# Tuning an antibody against glutaredoxin

The target is glutaredoxin from Pseudomonadota: MAKITIYTTMFCPYCIRAKKLLKSKGQEFEEIDIGEHPRERAVMMEKAGGARTVPQIFIGDRHVGGCDDLYALERAGKLDPLLA

The starting antibody Fv is: VH: QVQLQQSDAELVKPGASVKISCKASGYTITDYLMHWAKQKPEQGLEWIGYIDPKTGNTKYNEKFKGKATLTADKSSSTAYMQLNSLTSEDSAVYFCKREYGPHWGQGTTLTVSS VL: DIQMTQSPASLSVSVGETVTITCRASENIKDLLAWYQQKQGKSPQLLVYAADYLVDGVPSRFSGSGSGTQYSLKINSLQSEDFGSYYCQHDLGFLWTFGGGTRLEIK

Predicted starting complex, target first:
């Protein structure tokens, strides 16, 4: 069962949108808030290849990307196989 | 404790330029976009544009291209908006606003008068 | 550019009444919509973001709803402190458009 991690900040509407999709698939996930947490922000950026925006989504070892990337996988029918 | 402190009200003549500042405290300015908005008396809000203080990259509402120039100084944690070729239509309150959340500057009143 | 049509432009109501303010977007804005309250001479105050997420500390008589191109802010049992101006705003692509605003006045 793949572990899902999502990096977020407060008041981020794209973060809310990404979480809604994952919840609609019945998935639980670890949410890591980077607001006012510079170490967590740095960890996110390193794991995401330098990306500095939220959300950043990881399914197991795979960096999916942000909200638009998650929805692109869903539209392509490729998200469900990753959630196995 | 996030605070955006804007510069004082300005009274200027037509044709002049003005530079409004927005000093950020309680967070790292390069972590978030800074937006600017205009509000004429008894009128609604208009989006001017944003700056990414980390890169200097900007995006403008087309209405304000050539009127507004957005910059930022990372070392002083301050964003700036310069308004050029002022007319009475530029008389308004101008706000800075951090992306995400409730963090608005207090507003800077600009009065353009002969 | 995404247009935001907010209605009504003004509304005269009494304390205790329920009001609904609406915003229509010219295209799907994917629930990336915020609502603000602004008192005379003050900065806007965020009430709702992501269409229906109420900000902590905002009274529960406020609620946001809607999806796609149609969004609403509802205020149940108005209080005297609720009079002022209200604005919707989309955030799609980090570009902003504000609705034209609604002035809510005491009758």
């Amino acid at each position: 069962m793949a572990k899902i991690t999502i990096y977020t900040t407060m008041f981020c509407p794209y973060c809310i949108r990404a979480k809604k999709l994952l919840k609609s698939k019945g998935q639980e996930f670890e949410e890591i808030d980077i607001g006012e947490h510079p170490r967590e922000r740095a960890v996110m950026m390193e794991k995401a290849g330098g990306a500095r925006t939220v959300p950043q989504i990881f399914i197991g070892d795979r960096h999916v990307g942000g909200c638009d990337d998650l929805y692109a996988l869903e539209r392509a029918g490729k998200l469900d196989p990753l959630l196995a | 404790q996030v605070q955006l402190q804007q510069s004082d009200a300005e009274l200027v003549k037509p044709g002049a330029s003005v530079k409004i500042s927005c000093k950020a405290s309680g967070y790292t300015i390069t972590d978030y976009l800074m937006h600017w908005a205009k509000q004429k008396p008894e009128q609604g809000l208009e989006w001017i544009g944003y700056i990414d203080p980390k890169t200097g990259n900007t995006k403008y509402n087309e209405k304000f291209k050539g009127k507004a120039t957005l910059t930022a100084d990372k070392s002083s944690s301050t964003a700036y908006m310069q308004l050029n070729s002022l007319t009475s239509e530029d008389s308004a309150v101008y706000f800075c606003k951090r992306e995400y959340g409730p963090h608005w500057g207090q507003g800077t009143t600009l009065t353009v008068s002969s | 550019d995404i247009q935001m049509t907010q209605s009504p432009a003004s509304l005269s109501v009494s304390v205790g009444e329920t009001v609904t303010i609406t915003c229509r977007a010219s295209e799907n804005i994917k629930d990336l919509l915020a609502w603000y309250q602004q008192k005379q001479g003050k900065s806007p105050q965020l009430l709702v973001y992501a269409a229906d997420y109420l900000v902590d500390g905002v009274p529960s008589r406020f609620s946001g709803s809607g999806s796609g191109t149609q969004y609403s802010l509802k205020i149940n049992s108005l209080q005297s402190e609720d009079f002022g101006s209200y604005y919707c705003q989309h955030d799609l692509g980090f570009l902003w458009t504000f609705g034209g605003g609604t002035r809510l006045e005491i009758k």

All structures and shifts in binding described here come from computation, not experiment.

## CDR-L2 and its neighbors

Candidate 1 combines H:D52G, L:Y49K and L:Y53I (H: and L: mark the sequentially numbered heavy and light chains, while target residues have no prefix). Predicted affinity decreases sharply. In the parent, the best design so far, H:Asp52 forms a salt bridge with Arg52, while L:Tyr49 and L:Tyr53 cover Phe11 and Ile16. The mutant cannot be placed reliably, but lysine plausibly suits that hydrophobic patch poorly.

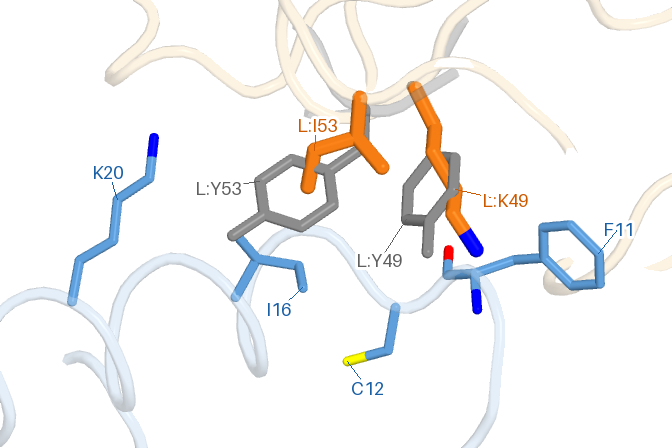
L:Y49K and L:Y53I overlaid on the parent's pose, with old side chains gray, new ones orange, and target residues including Phe11 and Ile16 blue. Only one of the repeated predictions is pictured each time, with dashes for its possible hydrogen bonds; a bond that most other predictions lack is treated as absent in the text.

With H:G101R, L:D52I and L:Y53D, candidate 2 sends computed binding far down. No dependable pose emerges. The mutations remove L:Asp52's salt bridge to Lys20 and put a charge where a ring lay against Ile16, both likely costs.

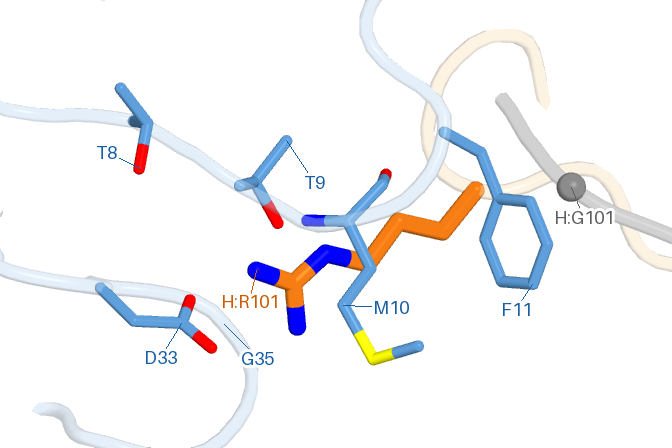
H:G101R overlaid on the parent's pose near Met10, Phe11 and Asp33.

## Around the target's arginines

Candidate 3 carries H:K54Y, L:K30G and L:F94V, and predicted affinity holds about level. Two lysines that sat near like charges, Arg52 and Arg17, are gone. Any relief may be offset at Tyr14, which loses both L:Phe94's packing and L:Gly93's backbone hydrogen bond.

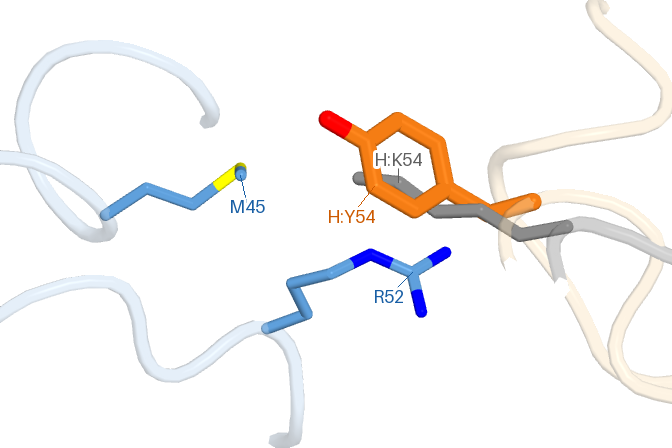
H:K54Y beside Met45 and Arg52.

Predicted binding is weaker for candidate 4, made of H:G101R, L:D31S and L:L92M. The new CDR-H3 arginine pairs with Asp33 and Glu36, but the antibody shifts, and Arg52 loses its bonds to H:Thr30 and H:Asp52. New salt bridges may not repay a disturbed fit.

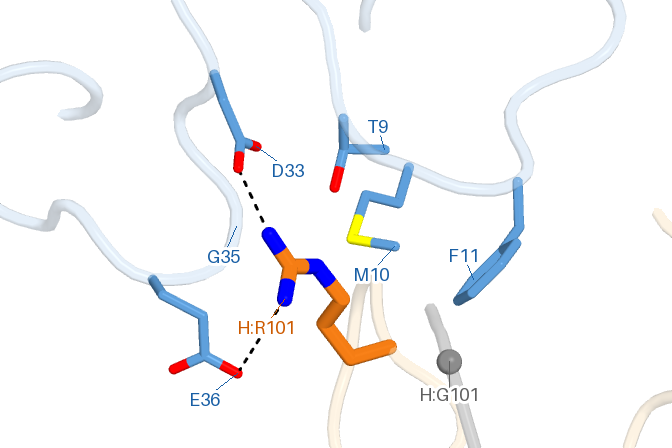
H:G101R near Asp33 and Glu36, with the parent overlaid on the new pose.

Candidate 5 makes the conservative swaps H:D31E, L:L32M and L:Y49F, leaving computed binding essentially unchanged. The methionine reaches Arg17 and the phenylalanine adds Ile16, but the salt bridge from H:Asp31 to Arg41 goes, as does L:Phe94's contact with Tyr14. Gains and losses seem to cancel.

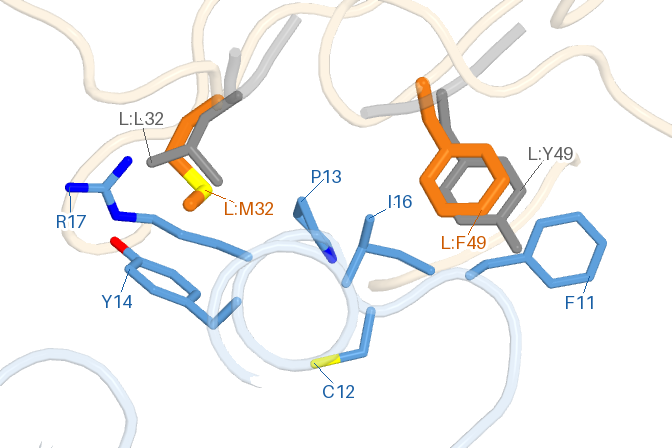
L:Y49F and L:L32M beside Phe11, Pro13, Ile16 and Arg17.

Candidate 6 pairs H:D31W with H:K54N, and predicted affinity increases. In CDR-H1, tryptophan trades the Arg41 salt bridge for broad contact with Glu36, Pro38 and Arg41. In CDR-H2, asparagine stays against Arg52 without lysine's repulsion. Together these apparently outweigh the further loss of H:Asp52's bridge to Arg52. This candidate replaces the starting design as parent.

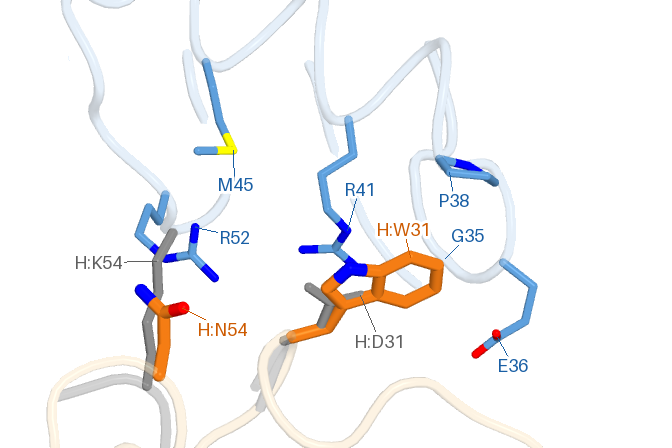
H:D31W and H:K54N with Glu36, Pro38, Arg41 and Arg52.

## The aromatic contacts

Computed binding goes up with candidate 7's H:Y100F, L:L32F and L:F94V, and all three are kept. H:Phe100 holds tyrosine's contacts with Thr9, Phe11, Cys12 and Pro13, suggesting the hydroxyl is dispensable. In CDR-L1, the larger L:Phe32 extends beyond Pro13 and Tyr14 to Arg17, a possible source of the gain. L:Val94 lets go of Tyr14, and Lys20 switches partners from L:Asp52 to L:Asp31.

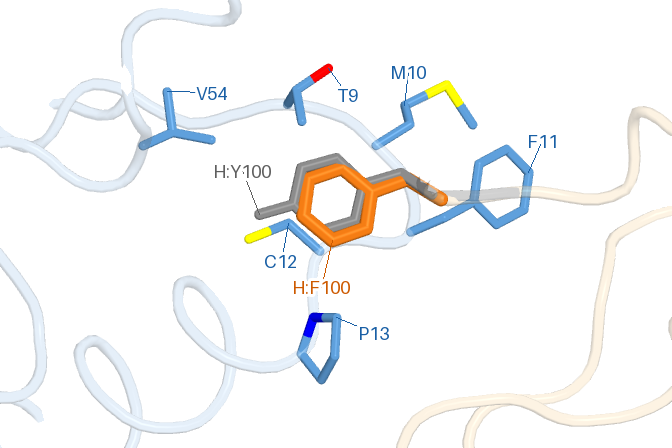
H:Y100F against Thr9, Phe11, Cys12 and Pro13.

Candidate 8 reworks CDR-H1 with H:T28K, H:W31I and H:Y32F, and predicted binding is much weaker. Isoleucine still meets Arg41 but offers less surface than tryptophan, and phenylalanine cannot make tyrosine's hydrogen bond to Thr9. The lysine finds no lasting partner, while across the interface L:Asp31 loses its salt bridge.

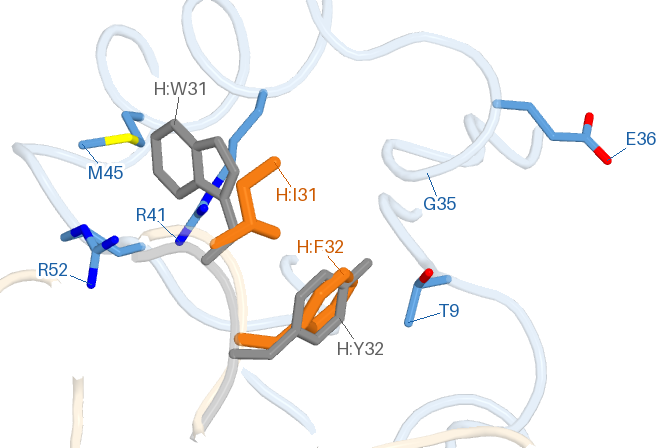
H:W31I and H:Y32F near Thr9 and Arg41.

For candidate 9, with H:N54E, L:F32L and L:Y53N, predicted affinity decreases. The glutamate rests against Arg52 without forming a salt bridge. Leucine no longer reaches Arg17 and asparagine only grazes Ile16, so shrinking the two light-chain aromatics is the likelier cost.

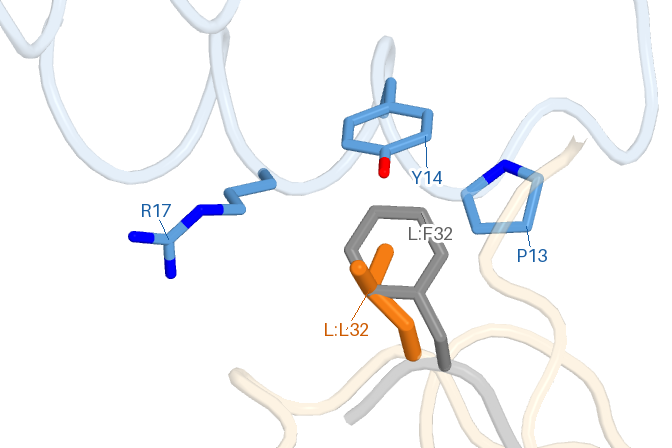
L:F32L beside Pro13, Tyr14 and Arg17.

Candidate 10 introduces H:Y32W, L:D91N and L:G93A, and computed binding hardly moves. Tryptophan gives up the Thr9 hydrogen bond but lies against Thr9, Gly35, Arg41 and Val54, perhaps compensating as phenylalanine could not. The two mutated CDR-L3 positions keep their contacts, and the parent stays.

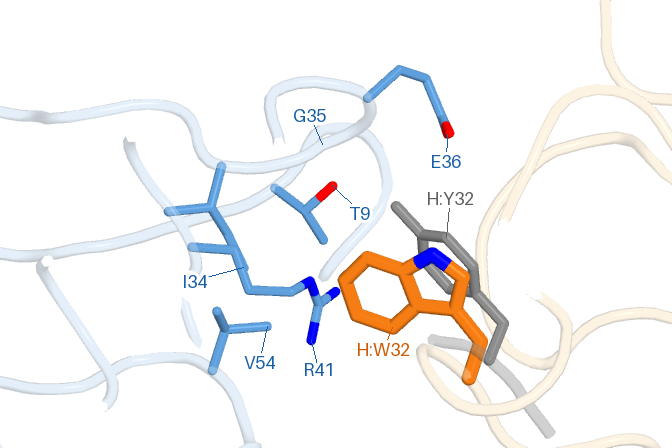
H:Y32W among Thr9, Gly35, Arg41 and Val54.

## The flanks at Arg52, Lys20 and Tyr14

H:Y27S, H:T30D and L:D31N make up candidate 11, whose predicted affinity decreases steeply. In the parent, H:Thr30's backbone bonds to Arg52 and L:Asp31 pairs with Lys20. Neutral asparagine cannot keep that salt bridge, though without a trustworthy pose the cause remains uncertain.

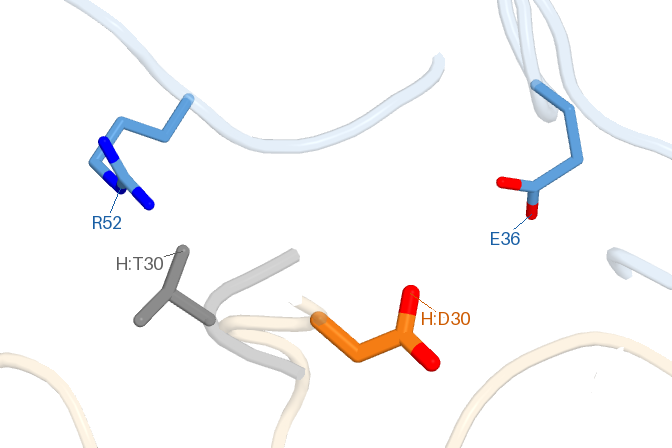
H:T30D overlaid on the parent's pose near Glu36 and Arg52.

Candidate 12 joins the reversion H:W31D to L:G93R, and computed binding goes down. Aspartate bridges to both Arg41 and Arg52, while the new arginine loses glycine's backbone hydrogen bond to Tyr14. Charge pairing apparently cannot cover the combined loss of that bond and tryptophan's bulk.

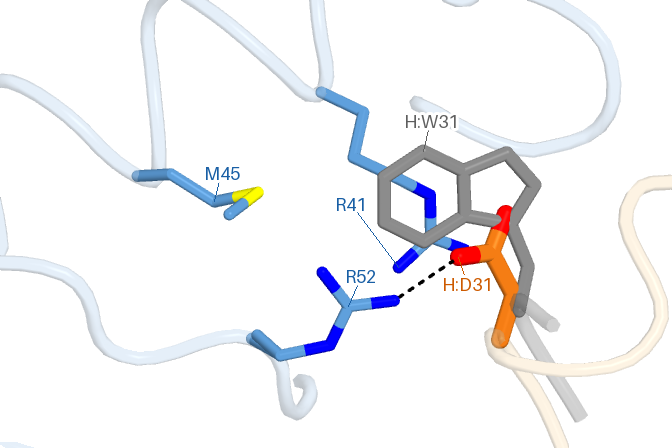
H:W31D with Arg41, Met45 and Arg52.

Predicted binding is far weaker for candidate 13, which carries L:D31N, L:A50P and L:L92A. Its placement is unresolved. The acid facing Lys20 is again removed, and proline may distort CDR-L2 where alanine nestles against Pro13 and Ile16.

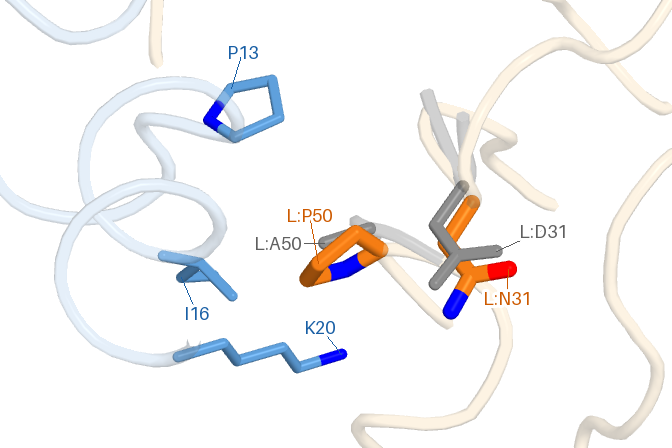
L:A50P and L:D31N overlaid on the parent's pose near Pro13, Ile16 and Lys20.

Candidate 14 brings H:Y27V, H:G101D and L:G93R, and predicted affinity decreases. Valine gains contact with Glu36, but the aspartate has no stable partner. The backbone bond to Tyr14 disappears again, and H:Tyr32 turns from Thr9 to the backbone of Gly35.

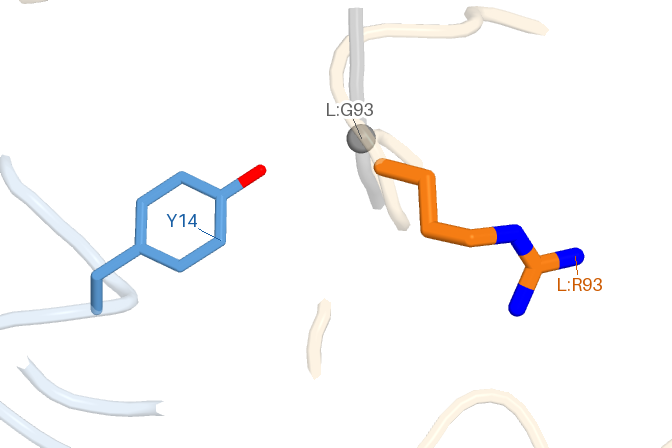
L:G93R beside Tyr14.

Candidate 15 combines H:T30D, L:L92D and L:G93R. Predicted binding is stronger, making it the parent. H:Asp30 keeps the backbone bond to Arg52 and adds a salt bridge, while nearby H:Tyr27 and H:Thr28 engage Glu36. Here L:Arg93 retains the backbone bond to Tyr14 and also leans against it, whereas L:Asp92, like the leucine before it, only brushes that residue. Two of these mutations appeared in losing candidates, so the accompanying changes seem to matter.

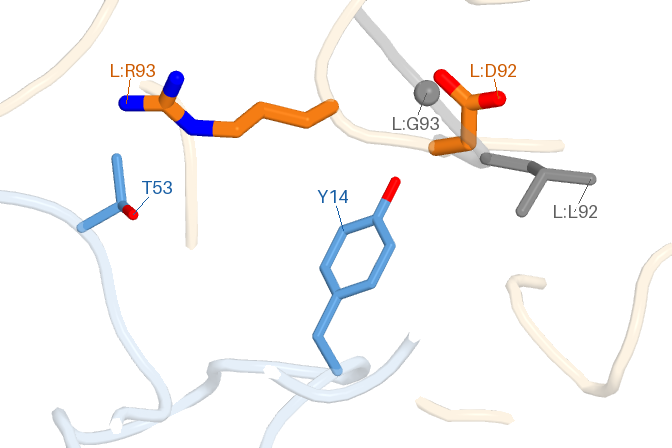
L:G93R and L:L92D near Tyr14 and Thr53.

## Around Phe11

Computed binding goes down for candidate 16, with H:G101D, L:V55A and L:V94Y. Alanine loses valine's contact with Phe11, the aspartate only skims that ring, and the tyrosine finds no steady partner. CDR-H1's new contacts with Glu36 also vanish.

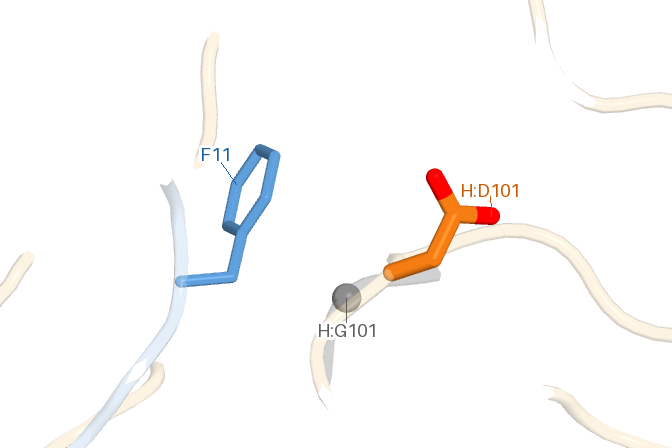
H:G101D beside Phe11.

Candidate 17 repeats H:G101D and L:V55A, now with L:L95Y, and predicted affinity again decreases. This tyrosine also stays unengaged, and the same Phe11 and Glu36 contacts go. That points to the shared pair of mutations without separating their effects.

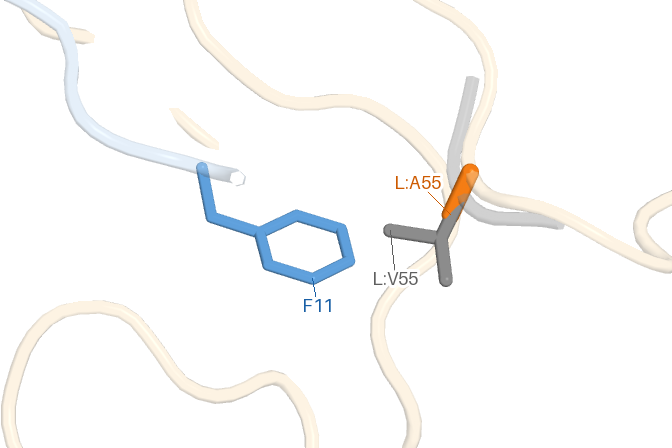
L:V55A beside Phe11.

## The whole interface

The best design is candidate 15, with far stronger predicted binding than the start. It carries H:T30D, H:D31W, H:K54N, H:Y100F, L:L32F, L:L92D, L:G93R and L:F94V.

Its sequence is: VH: QVQLQQSDAELVKPGASVKISCKASGYTIDWYLMHWAKQKPEQGLEWIGYIDPNTGNTKYNEKFKGKATLTADKSSSTAYMQLNSLTSEDSAVYFCKREFGPHWGQGTTLTVSS VL: DIQMTQSPASLSVSVGETVTITCRASENIKDFLAWYQQKQGKSPQLLVYAADYLVDGVPSRFSGSGSGTQYSLKINSLQSEDFGSYYCQHDDRVLWTFGGGTRLEIK

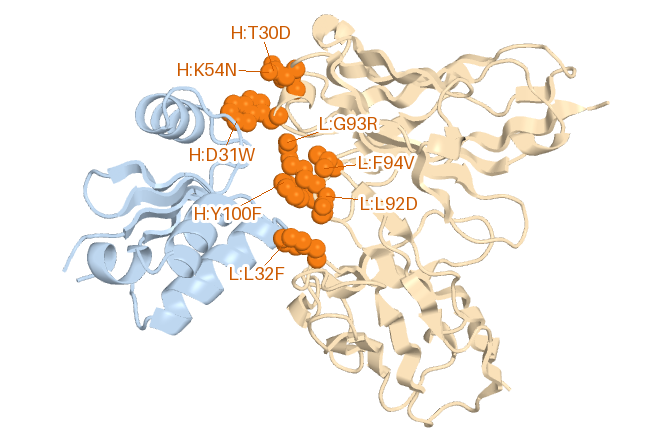
The final complex, with the target pale blue, the binder pale orange, and side chains that differ from the start as orange spheres.

Because mutations always came in groups, preferences at single positions are inferences. The predictions favor a hydrophobic, largely aromatic center: H:Phe100 along Thr9 and Phe11 through Tyr14, L:Phe32 across Pro13, Tyr14 and Arg17, and rings at L:49 and L:53 over the Phe11 and Ile16 patch. The smaller L:Ala50, L:Val55 and H:Pro102 fill in around them. On the Arg41 side, they favor a broad tryptophan at H:31, with tyrosine or tryptophan at H:32 facing Thr9.

At the edges, the predictions favor acids at H:30 and L:31 to meet Arg52 and Lys20, a neutral residue at H:54, and hydrogen bonds from H:Thr28 to Glu36 and from the L:93 backbone to Tyr14. They disfavor candidates that put a charge in place of H:Gly101, remove the acid at L:31, or trim the hydrophobic cover on Phe11 and Ile16.